# Designing a nanobody against a Sel1 repeat-containing protein

The starting design is a 126-residue nanobody that rests its CDR2 and CDR3 loops against a largely helical surface of the target, a Sel1 repeat-containing protein. All structures and binding outcomes here are computational estimates, and none has been measured.

Target sequence: MAKGSTSLRKALKEMQQDTPDLKLALELLEKAAKQGNGEALYAIGSWYLHGNLVKQDLSMAVQFLLEAAESNYPDAWFDLAICYEKGAGIKRNFKEAFACYLNAAIAGDKQAIYEVGRCYYHGIGIAKNITVASIWLKQAKAQGVTE

Starting nanobody: AVQLQASGGGFVQPGGSLRLSCAASGFTVGGSIMGWFRQAPGKEREFVSAIRPSRNRTYYADSVKGRFTISRDNSKNTVYLQMNSLRAEDTATYYCARDLLFLPEEAISEGIGYVWGQGTQVTVSS

Co-folded model of the target and the binder:
Amino acid sequence: MAKGSTSLRKALKEMQQDTPDLKLALELLEKAAKQGNGEALYAIGSWYLHGNLVKQDLSMAVQFLLEAAESNYPDAWFDLAICYEKGAGIKRNFKEAFACYLNAAIAGDKQAIYEVGRCYYHGIGIAKNITVASIWLKQAKAQGVTE
Amino acid sequence: AVQLQASGGGFVQPGGSLRLSCAASGFTVGGSIMGWFRQAPGKEREFVSAIRPSRNRTYYADSVKGRFTISRDNSKNTVYLQMNSLRAEDTATYYCARDLLFLPEEAISEGIGYVWGQGTQVTVSS
């Protein structure tokens, strides 16, 4: 049974009401996150990353995203990769950015397949390799991603 | 006040195209998961498409893949739905929506956590 899944399900059920209690739903998501639920951790990280529902705080966003990634929540890897590549909320680190893009791609994120190819093409966090880059970029194009 | 104004609907023959627009105010579309849903008379509202803030990460219902394209223009705070190769079963009221909570991907496609704008009617008739 996934950690925090009861609180997450309660939050989702509340949001299915005709007039949802947003404050209750947020409290339930926070409870799920404290219990280690990766989906809830990612949601809260996304609030801080974009300034949605809370004032933007990139350092706080990265803390939640790191925890979500450790809970094997795939979308956290992609957003972390961007944070490492840009130095947003965390010190810029191209090697970590590449590793995060690769983890996201392995987890099935189609945009991440493109980003891995781009990293190989430009030598971002990994040794430049045009042959490998073309393989990744061709696969991304086959899945409908060209940039 | 948060507002979502969908427009661009109309009557079109099968095989035709329409482009829907959703102008947003009271929030930034570039920082939100934005979606399109539709509802035919007597049916439940169903997911059509969504787009995430990070890059153009897009999602489509199987019934519209390859025919519809979601996009956004952050400078106009507007989301679009390009609908090509329209079919009679695409007839519905189309709603633009904003995800408030960044809930899991399952919730995105099920409509959980969205705030809805006014709809625009699309009618595909021979």
């Amino acid at each position: 049974m996934a950690k925090g899944s009861t609180s997450l399900r309660k939050a989702l059920k509340e949001m299915q009401q005709d007039t949802p209690d947003l404050k209750l739903a947020l409290e339930l998501l926070e409870k799920a996150a404290k219990q280690g639920n990766g989906e809830a951790l990612y949601a809260i990280g996304s609030w801080y990353l974009h300034g949605n529902l809370v004032k933007q705080d990139l350092s706080m966003a990265v803390q939640f995203l790191l925890e979500a990634a450790e809970s094997n929540y795939p979308d956290a890897w992609f957003d972390l990769a961007i944070c490492y590549e840009k130095g947003a909320g965390i010190k810029r680190n191209f090697k970590e950015a590449f590793a995060c893009y690769l983890n996201a791609a392995i987890a099935g994120d189609k945009q991440a397949i493109y980003e891995v190819g781009r990293c190989y093409y430009h030598g971002i966090g990994i040794a430049k390799n045009i042959t490998v880059a073309s393989i990744w970029l061709k696969q991304a194009k086959a899945q409908g991603v060209t940039e | 006040a948060v507002q979502l104004q969908a427009s661009g609907g109309g009557f079109v023959q099968p095989g035709g195209s329409l482009r829907l627009s959703c102008a947003a105010s009271g929030f930034t579309v570039g920082g939100s998961i934005m979606g399109w849903f539709r509802q035919a008379p007597g049916k439940e509202r169903e997911f059509v498409s969504a787009i995430r803030p990070s890059r153009n990460r897009t999602y489509y219902a199987d019934s519209v893949k390859g025919r519809f394209t979601i996009s956004r223009d952050n400078s106009k705070n507007t989301v679009y739905l390009q609908m090509n190769s329209l079919r009679a079963e695409d007839t519905a009221t189309y709603y633009c929506a904003r995800d408030l909570l960044f809930l899991p991907e399952e919730a995105i496609s099920e409509g959980i956590g969205y705030v809805w704008g006014q709809g625009t009617q699309v009618t595909v008739s021979s």

Residues are numbered sequentially along each chain, without an antibody numbering scheme.

CDR2 brings three arginines to an acidic part of the target. Binder R52 pairs with target D75, binder R55 with target E115, and binder R57 with target D75 and D109. CDR3 makes mostly hydrophobic contacts: binder L101 and L103 settle among target L12, M15, L22, L26 and L29, while binder F102 lies against target S46 and H50.

Every replacement is in the binder. Each mutant is built from and compared with the parent sequence, meaning the best design up to that point.

## 1. E110A

E110A seems to enhance predicted affinity. Neither glutamate nor alanine at this CDR3 position keeps a contact with the target, so the effect is probably indirect. Removing the charge may let the loop settle differently: binder L103 gains packing against target M15 and binder P104 against target L8, while binder I112 leaves target L12. E110A joins the parent sequence.

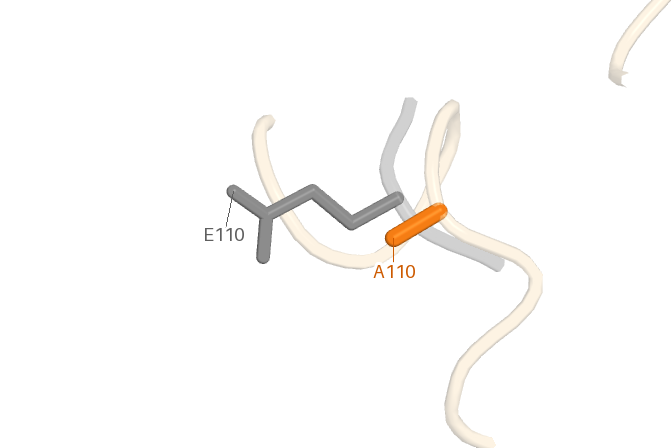
E110A has no target residue near enough to draw; close-ups show the old side chain in gray, the new one in orange and target residues in blue. Throughout, dashed lines are the polar contacts of just the one model drawn; the discussion ignores those that don't recur across predictions.

## 2. R57F and F102L

Our calculations indicate that R57F with F102L strongly disfavors complex formation. In the parent sequence, binder R57 forms salt bridges with target D75, D79 and D109, and binder F102 fits against target A43, S46, H50 and N52. Phenylalanine cannot supply arginine's charge, and leucine lacks the broad face of a ring. Either loss could be responsible, but the mutant cannot be placed reliably on the target, and it is dropped.

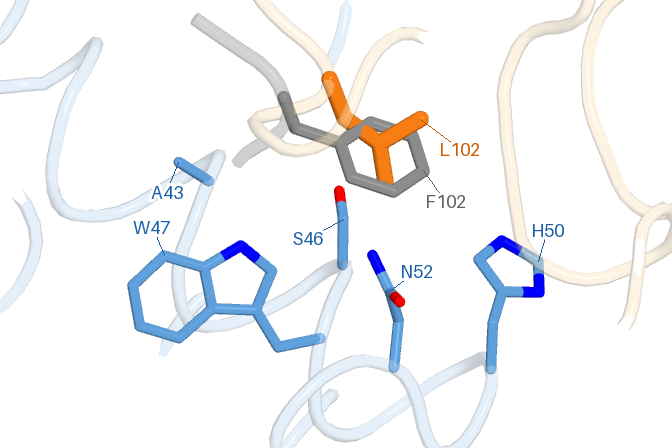
F102L with target A43, S46, W47, H50 and N52.

## 3. P53D and I112Q

P53D with I112Q is predicted to weaken the interaction greatly. Binder P53 in CDR2 rests on target H50, and binder I112 in CDR3 lies against target M15 and Q16. Both replacements put polar groups where nonpolar side chains pack, and losing proline may also loosen CDR2. No dependable bound structure emerges to help separate these effects, and neither replacement is kept.

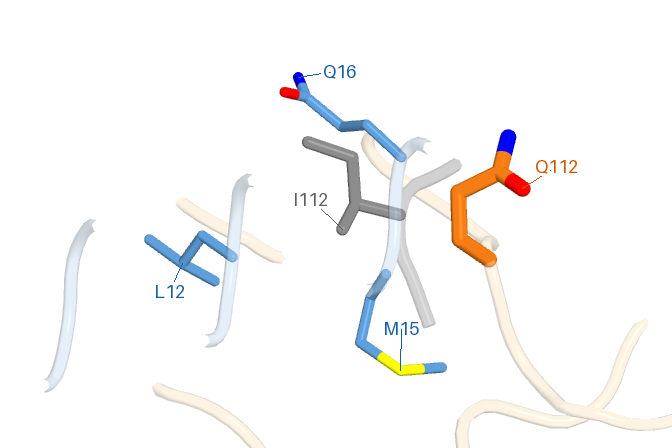
I112Q laid onto the earlier design's pose, beside target L12, M15 and Q16.

## 4. S32N and N56D

Predicted binding strength for the S32N and N56D mutant seems lower than for the parent sequence. Binder N32 in CDR1 gains a hydrogen bond to target N52. In CDR2, however, D56 loses the bond that asparagine makes to the backbone of target E147, and binder L103 also leaves target M15. Aspartate's side chain cannot donate a hydrogen bond, which may contribute, although the pair does not isolate it. The parent sequence stands.

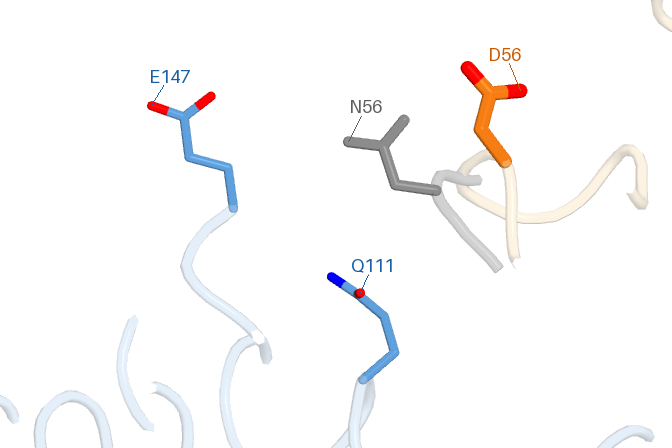
N56D with target Q111 and E147.

## 5. S54R and E105R

S54R with E105R seems to enhance computed affinity. Binder S54 only grazes target H50, whereas arginine stretches from CDR2 along target L49, H50 and I82 and engages target D79 through a salt bridge and a hydrogen bond to its backbone. Neighbouring binder R55 gains a salt bridge to target E85.

In CDR3, binder E105 sits near the like charge of target D75, while R105 pairs with both that residue and target D109. Both arginines suit this acidic surface, and this mutant alone cannot divide the credit. Both are carried forward.

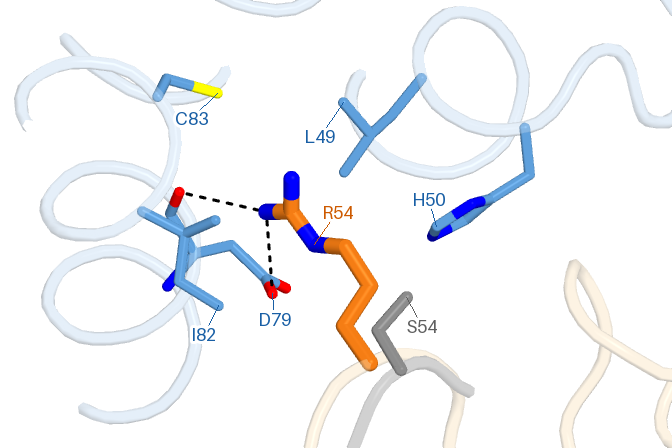
S54R with target L49, H50, D79, I82 and C83.

## 6. F102L and R105S

The calculations indicate that F102L with R105S heavily disfavors the complex, and they yield no trustworthy bound arrangement. Serine cannot keep the salt bridges from binder R105 to target D75 and D109, and leucine probably covers the surface around target S46 and H50 less well than phenylalanine. F102L has now appeared in two severe losses, which casts suspicion on it without isolating it. Neither replacement is retained.

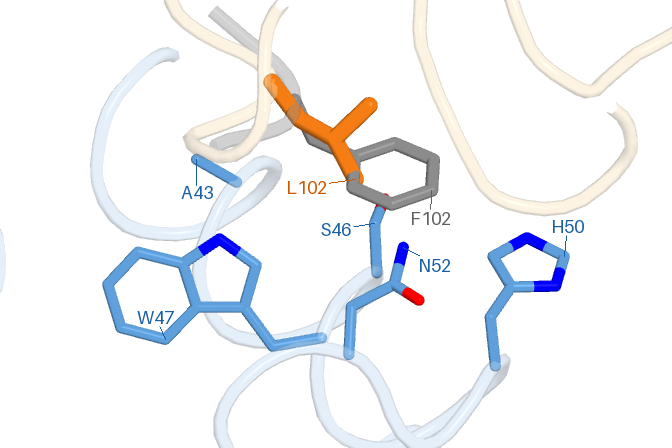
F102L beside target A43, S46, W47, H50 and N52.

## 7. R52I and N56S

The thing to know about R52I with N56S is that it sharply weakens the modelled interaction. Binder R52 forms a salt bridge with target D75 and a hydrogen bond with target Y42, and isoleucine keeps neither. Binder R54 also loses its hold on target L49, I82 and the D79 backbone. Binder position 56 only skims target Q111 and E147 with either side chain, so the lost arginine is the likelier cause. The mutant is set aside.

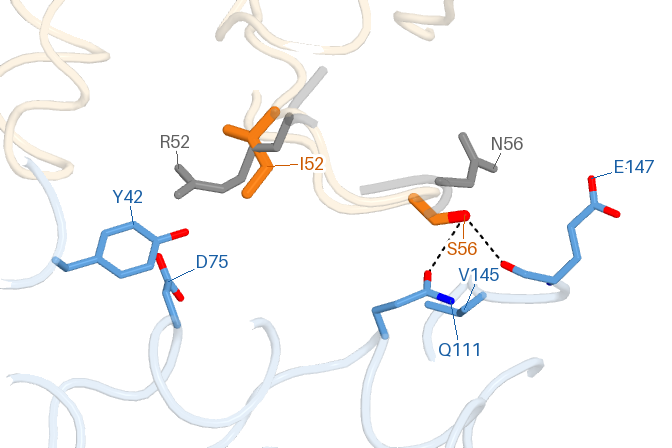
R52I and N56S with target Y42, D75, Q111, V145 and E147.

## 8. G31D and R105N

Computed binding strength for the G31D and R105N mutant seems about level with the parent sequence. Binder D31 in CDR1 leans on target H50, which glycine hardly reaches, and its backbone bonds to target N52. Binder N105 gives up the salt bridges to target D75 and D109, and binder L103 shifts from target L12 toward L8, E39 and A43. Gains may offset losses, or those salt bridges may be worth little. The parent sequence is unchanged.

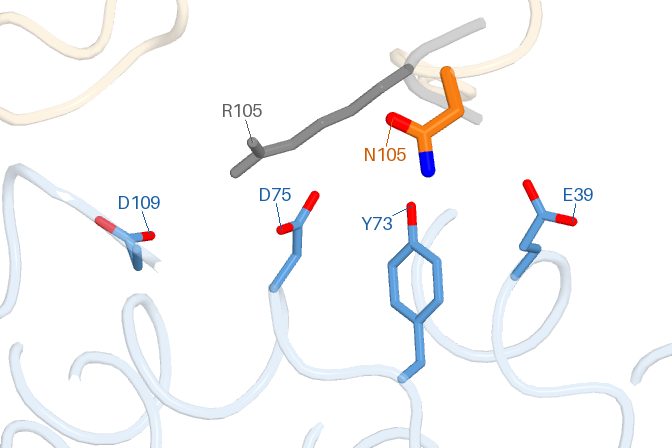
R105N with target E39, Y73, D75 and D109.

## 9. L100P and S109I

L100P with S109I appears to raise predicted affinity. Binder L100 lies against target L22 and L53, and with proline this packing gives way to a backbone hydrogen bond with target N52. Binder position 109 has no lasting target contact before or after. Binder R98 loses its own bond to target N52, and binder L101 leaves target L29, so the contacts do not readily explain the gain. Proline may steady CDR3 in a suitable shape, but S109I could also contribute. Both enter the parent sequence.

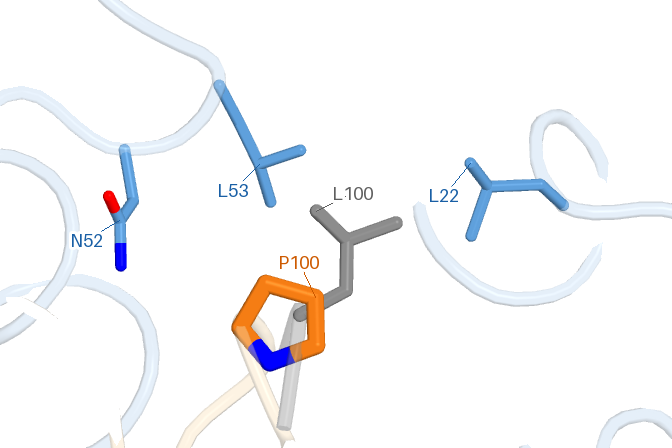
L100P with target L22, N52 and L53.

## 10. S32L and R57L

Our calculations indicate that S32L with R57L strongly disfavors complex formation, leaving the nanobody without a reliable placement. Binder R57 pairs with target D75 and D79 and lies along target F78 and Q111. Leucine might preserve some packing but offers no charge, the same shortcoming as in R57F. Binder S32 only brushes target N52, though a bulkier residue there could do its own harm. Both replacements are discarded.

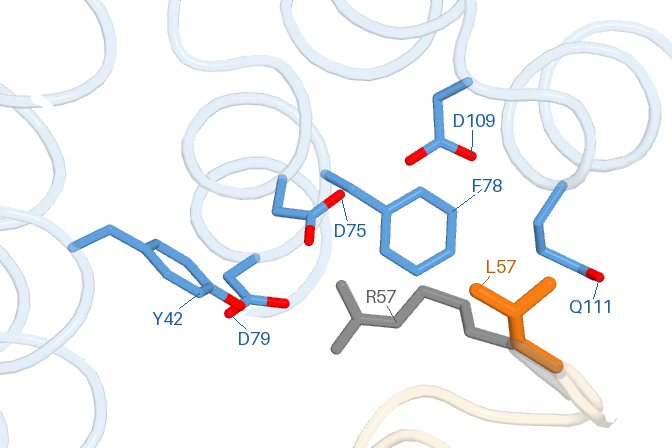
R57L with target Y42, D75, F78, D79, D109 and Q111.

## 11. N56D

The thing to know about N56D alone is that it weakens the predicted interaction. Binder N56 makes only glancing contact with target Q111 and E147, and aspartate loses even that. The two side chains are similar in size, so the likely problem is a negative charge near target E147 and the acidic surface facing CDR2. This replacement could also account for the decline in mutant 4. The parent sequence keeps N56.

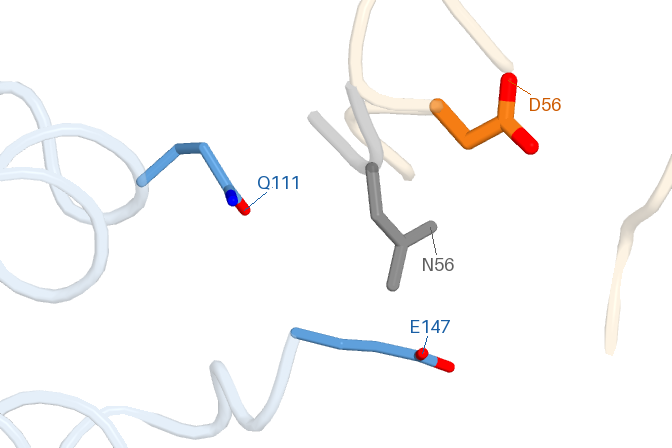
N56D beside target Q111 and E147.

## 12. D99N

Predicted binding strength for the D99N mutant seems far lower than for the parent sequence. Neither side chain at this CDR3 position holds a target contact, yet CDR2 rearranges. Binder R52 loses its salt bridge to target D75, and binder R54 moves from target L49 and H50 to D75, F78 and D109. Binder D99 may help organize the loops from within the nanobody, and it stays in place.

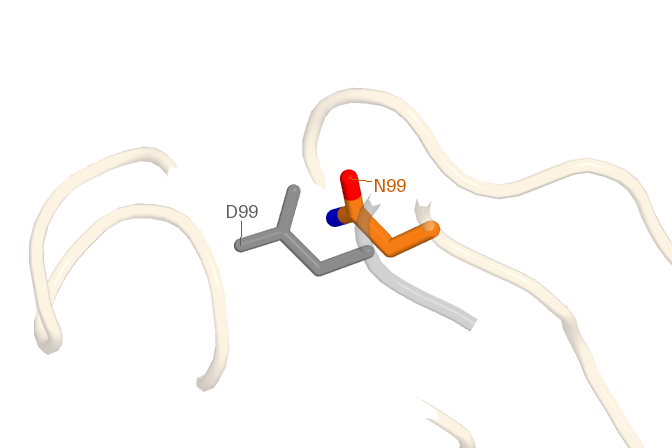
D99N, with no target residue close enough to draw.

## 13. R105M

R105M seems to leave predicted affinity roughly intact. Methionine loses the salt bridges to target D75 and D109 without forming a stable contact of its own, and binder L101 slips off target L22. Those bridges apparently add little, perhaps because their attraction barely repays the cost of shedding water. In hindsight, this points to S54R or the removal of binder E105 in mutant 5, and further toward F102L in mutant 6. With no gain from the change, R105 stays.

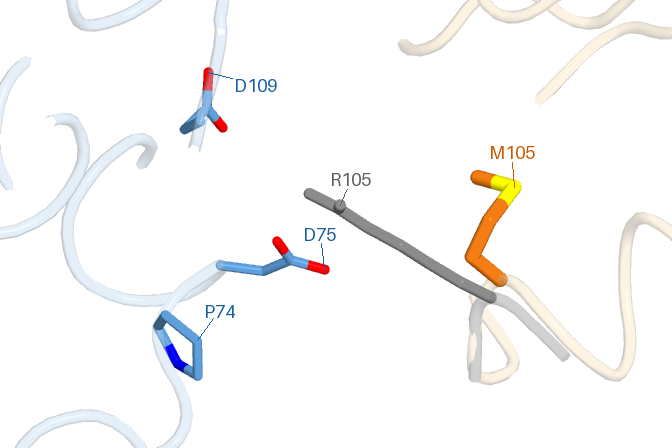
R105M with target P74, D75 and D109.

## 14. R55D

According to the calculations, R55D strongly disfavors the complex, and no convincing bound structure is found. Binder R55 pairs with target E85 and E115, hydrogen-bonds to target Y101 and rests on target F78 and I82. Although target K86 and R118 place positive charges nearby, aspartate is probably too short to keep the packing and is likely repelled by the glutamates. The parent sequence retains R55.

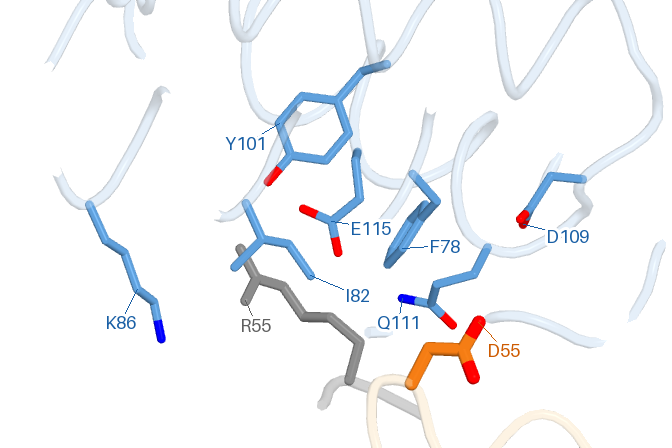
R55D with target F78, I82, K86, Y101, D109, Q111 and E115.

## 15. R52H and R105H

R52H with R105H is expected to weaken the interaction. Histidine is shorter than arginine and mostly uncharged at neutral pH. Binder H52 loses the salt bridge to target D75 and only grazes target Y42, while binder H105 holds no contact. Binder R54 again leaves target L49 and H50. Since position 105 tolerates losing its charge in R105M, R52H is the more probable cause. Neither replacement is kept.

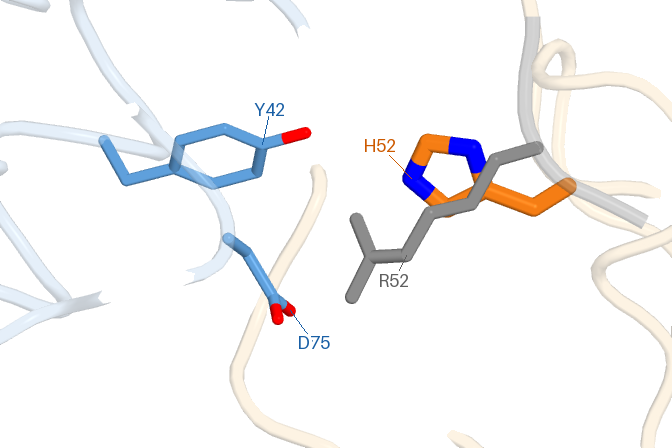
R52H with target Y42 and D75.

## What the predictions favor

The best design overall is mutant 9, which carries S54R, L100P, E105R, S109I and E110A. It is predicted to bind far better than the starting nanobody, and its interface is modelled with confidence.

Final sequence: AVQLQASGGGFVQPGGSLRLSCAASGFTVGGSIMGWFRQAPGKEREFVSAIRPRRNRTYYADSVKGRFTISRDNSKNTVYLQMNSLRAEDTATYYCARDPLFLPREAIIAGIGYVWGQGTQVTVSS

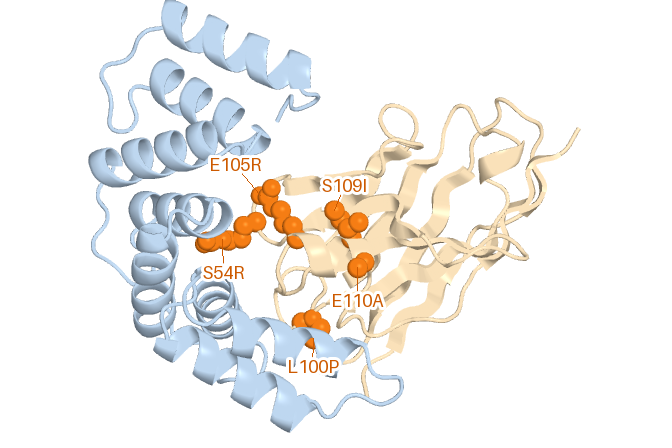
The final complex, with the target in pale blue, the binder in pale orange and side chains that differ from the start as orange spheres.

The predictions favor long, positively charged side chains in CDR2. Arginines at binder positions 52, 54, 55 and 57 together reach target D75, D79, E85 and E115, and the last three also pack along the surface formed by target L49, H50, F78 and I82. The evidence is most direct for R55, the only one replaced on its own.

In CDR3, the favored design keeps an aromatic ring at binder position 102 against target Y42, A43, S46 and H50. Nonpolar binder L101, L103, P104 and I112 cover the patch around target L8, L12, M15, L22 and L29, although their importance is inferred mostly from contacts. Alanine is preferred to glutamate at binder position 110, and P100 and I109 are favored as a pair. Binder position 105 does about as well with methionine as with arginine.

The predictions argue against acidic residues in CDR2, particularly at binder positions 55 and 56, against trading its arginines for uncharged side chains, and probably against replacing the ring of binder F102 with leucine. They also favor keeping aspartate at binder position 99, where even asparagine is costly despite the lack of a lasting target contact.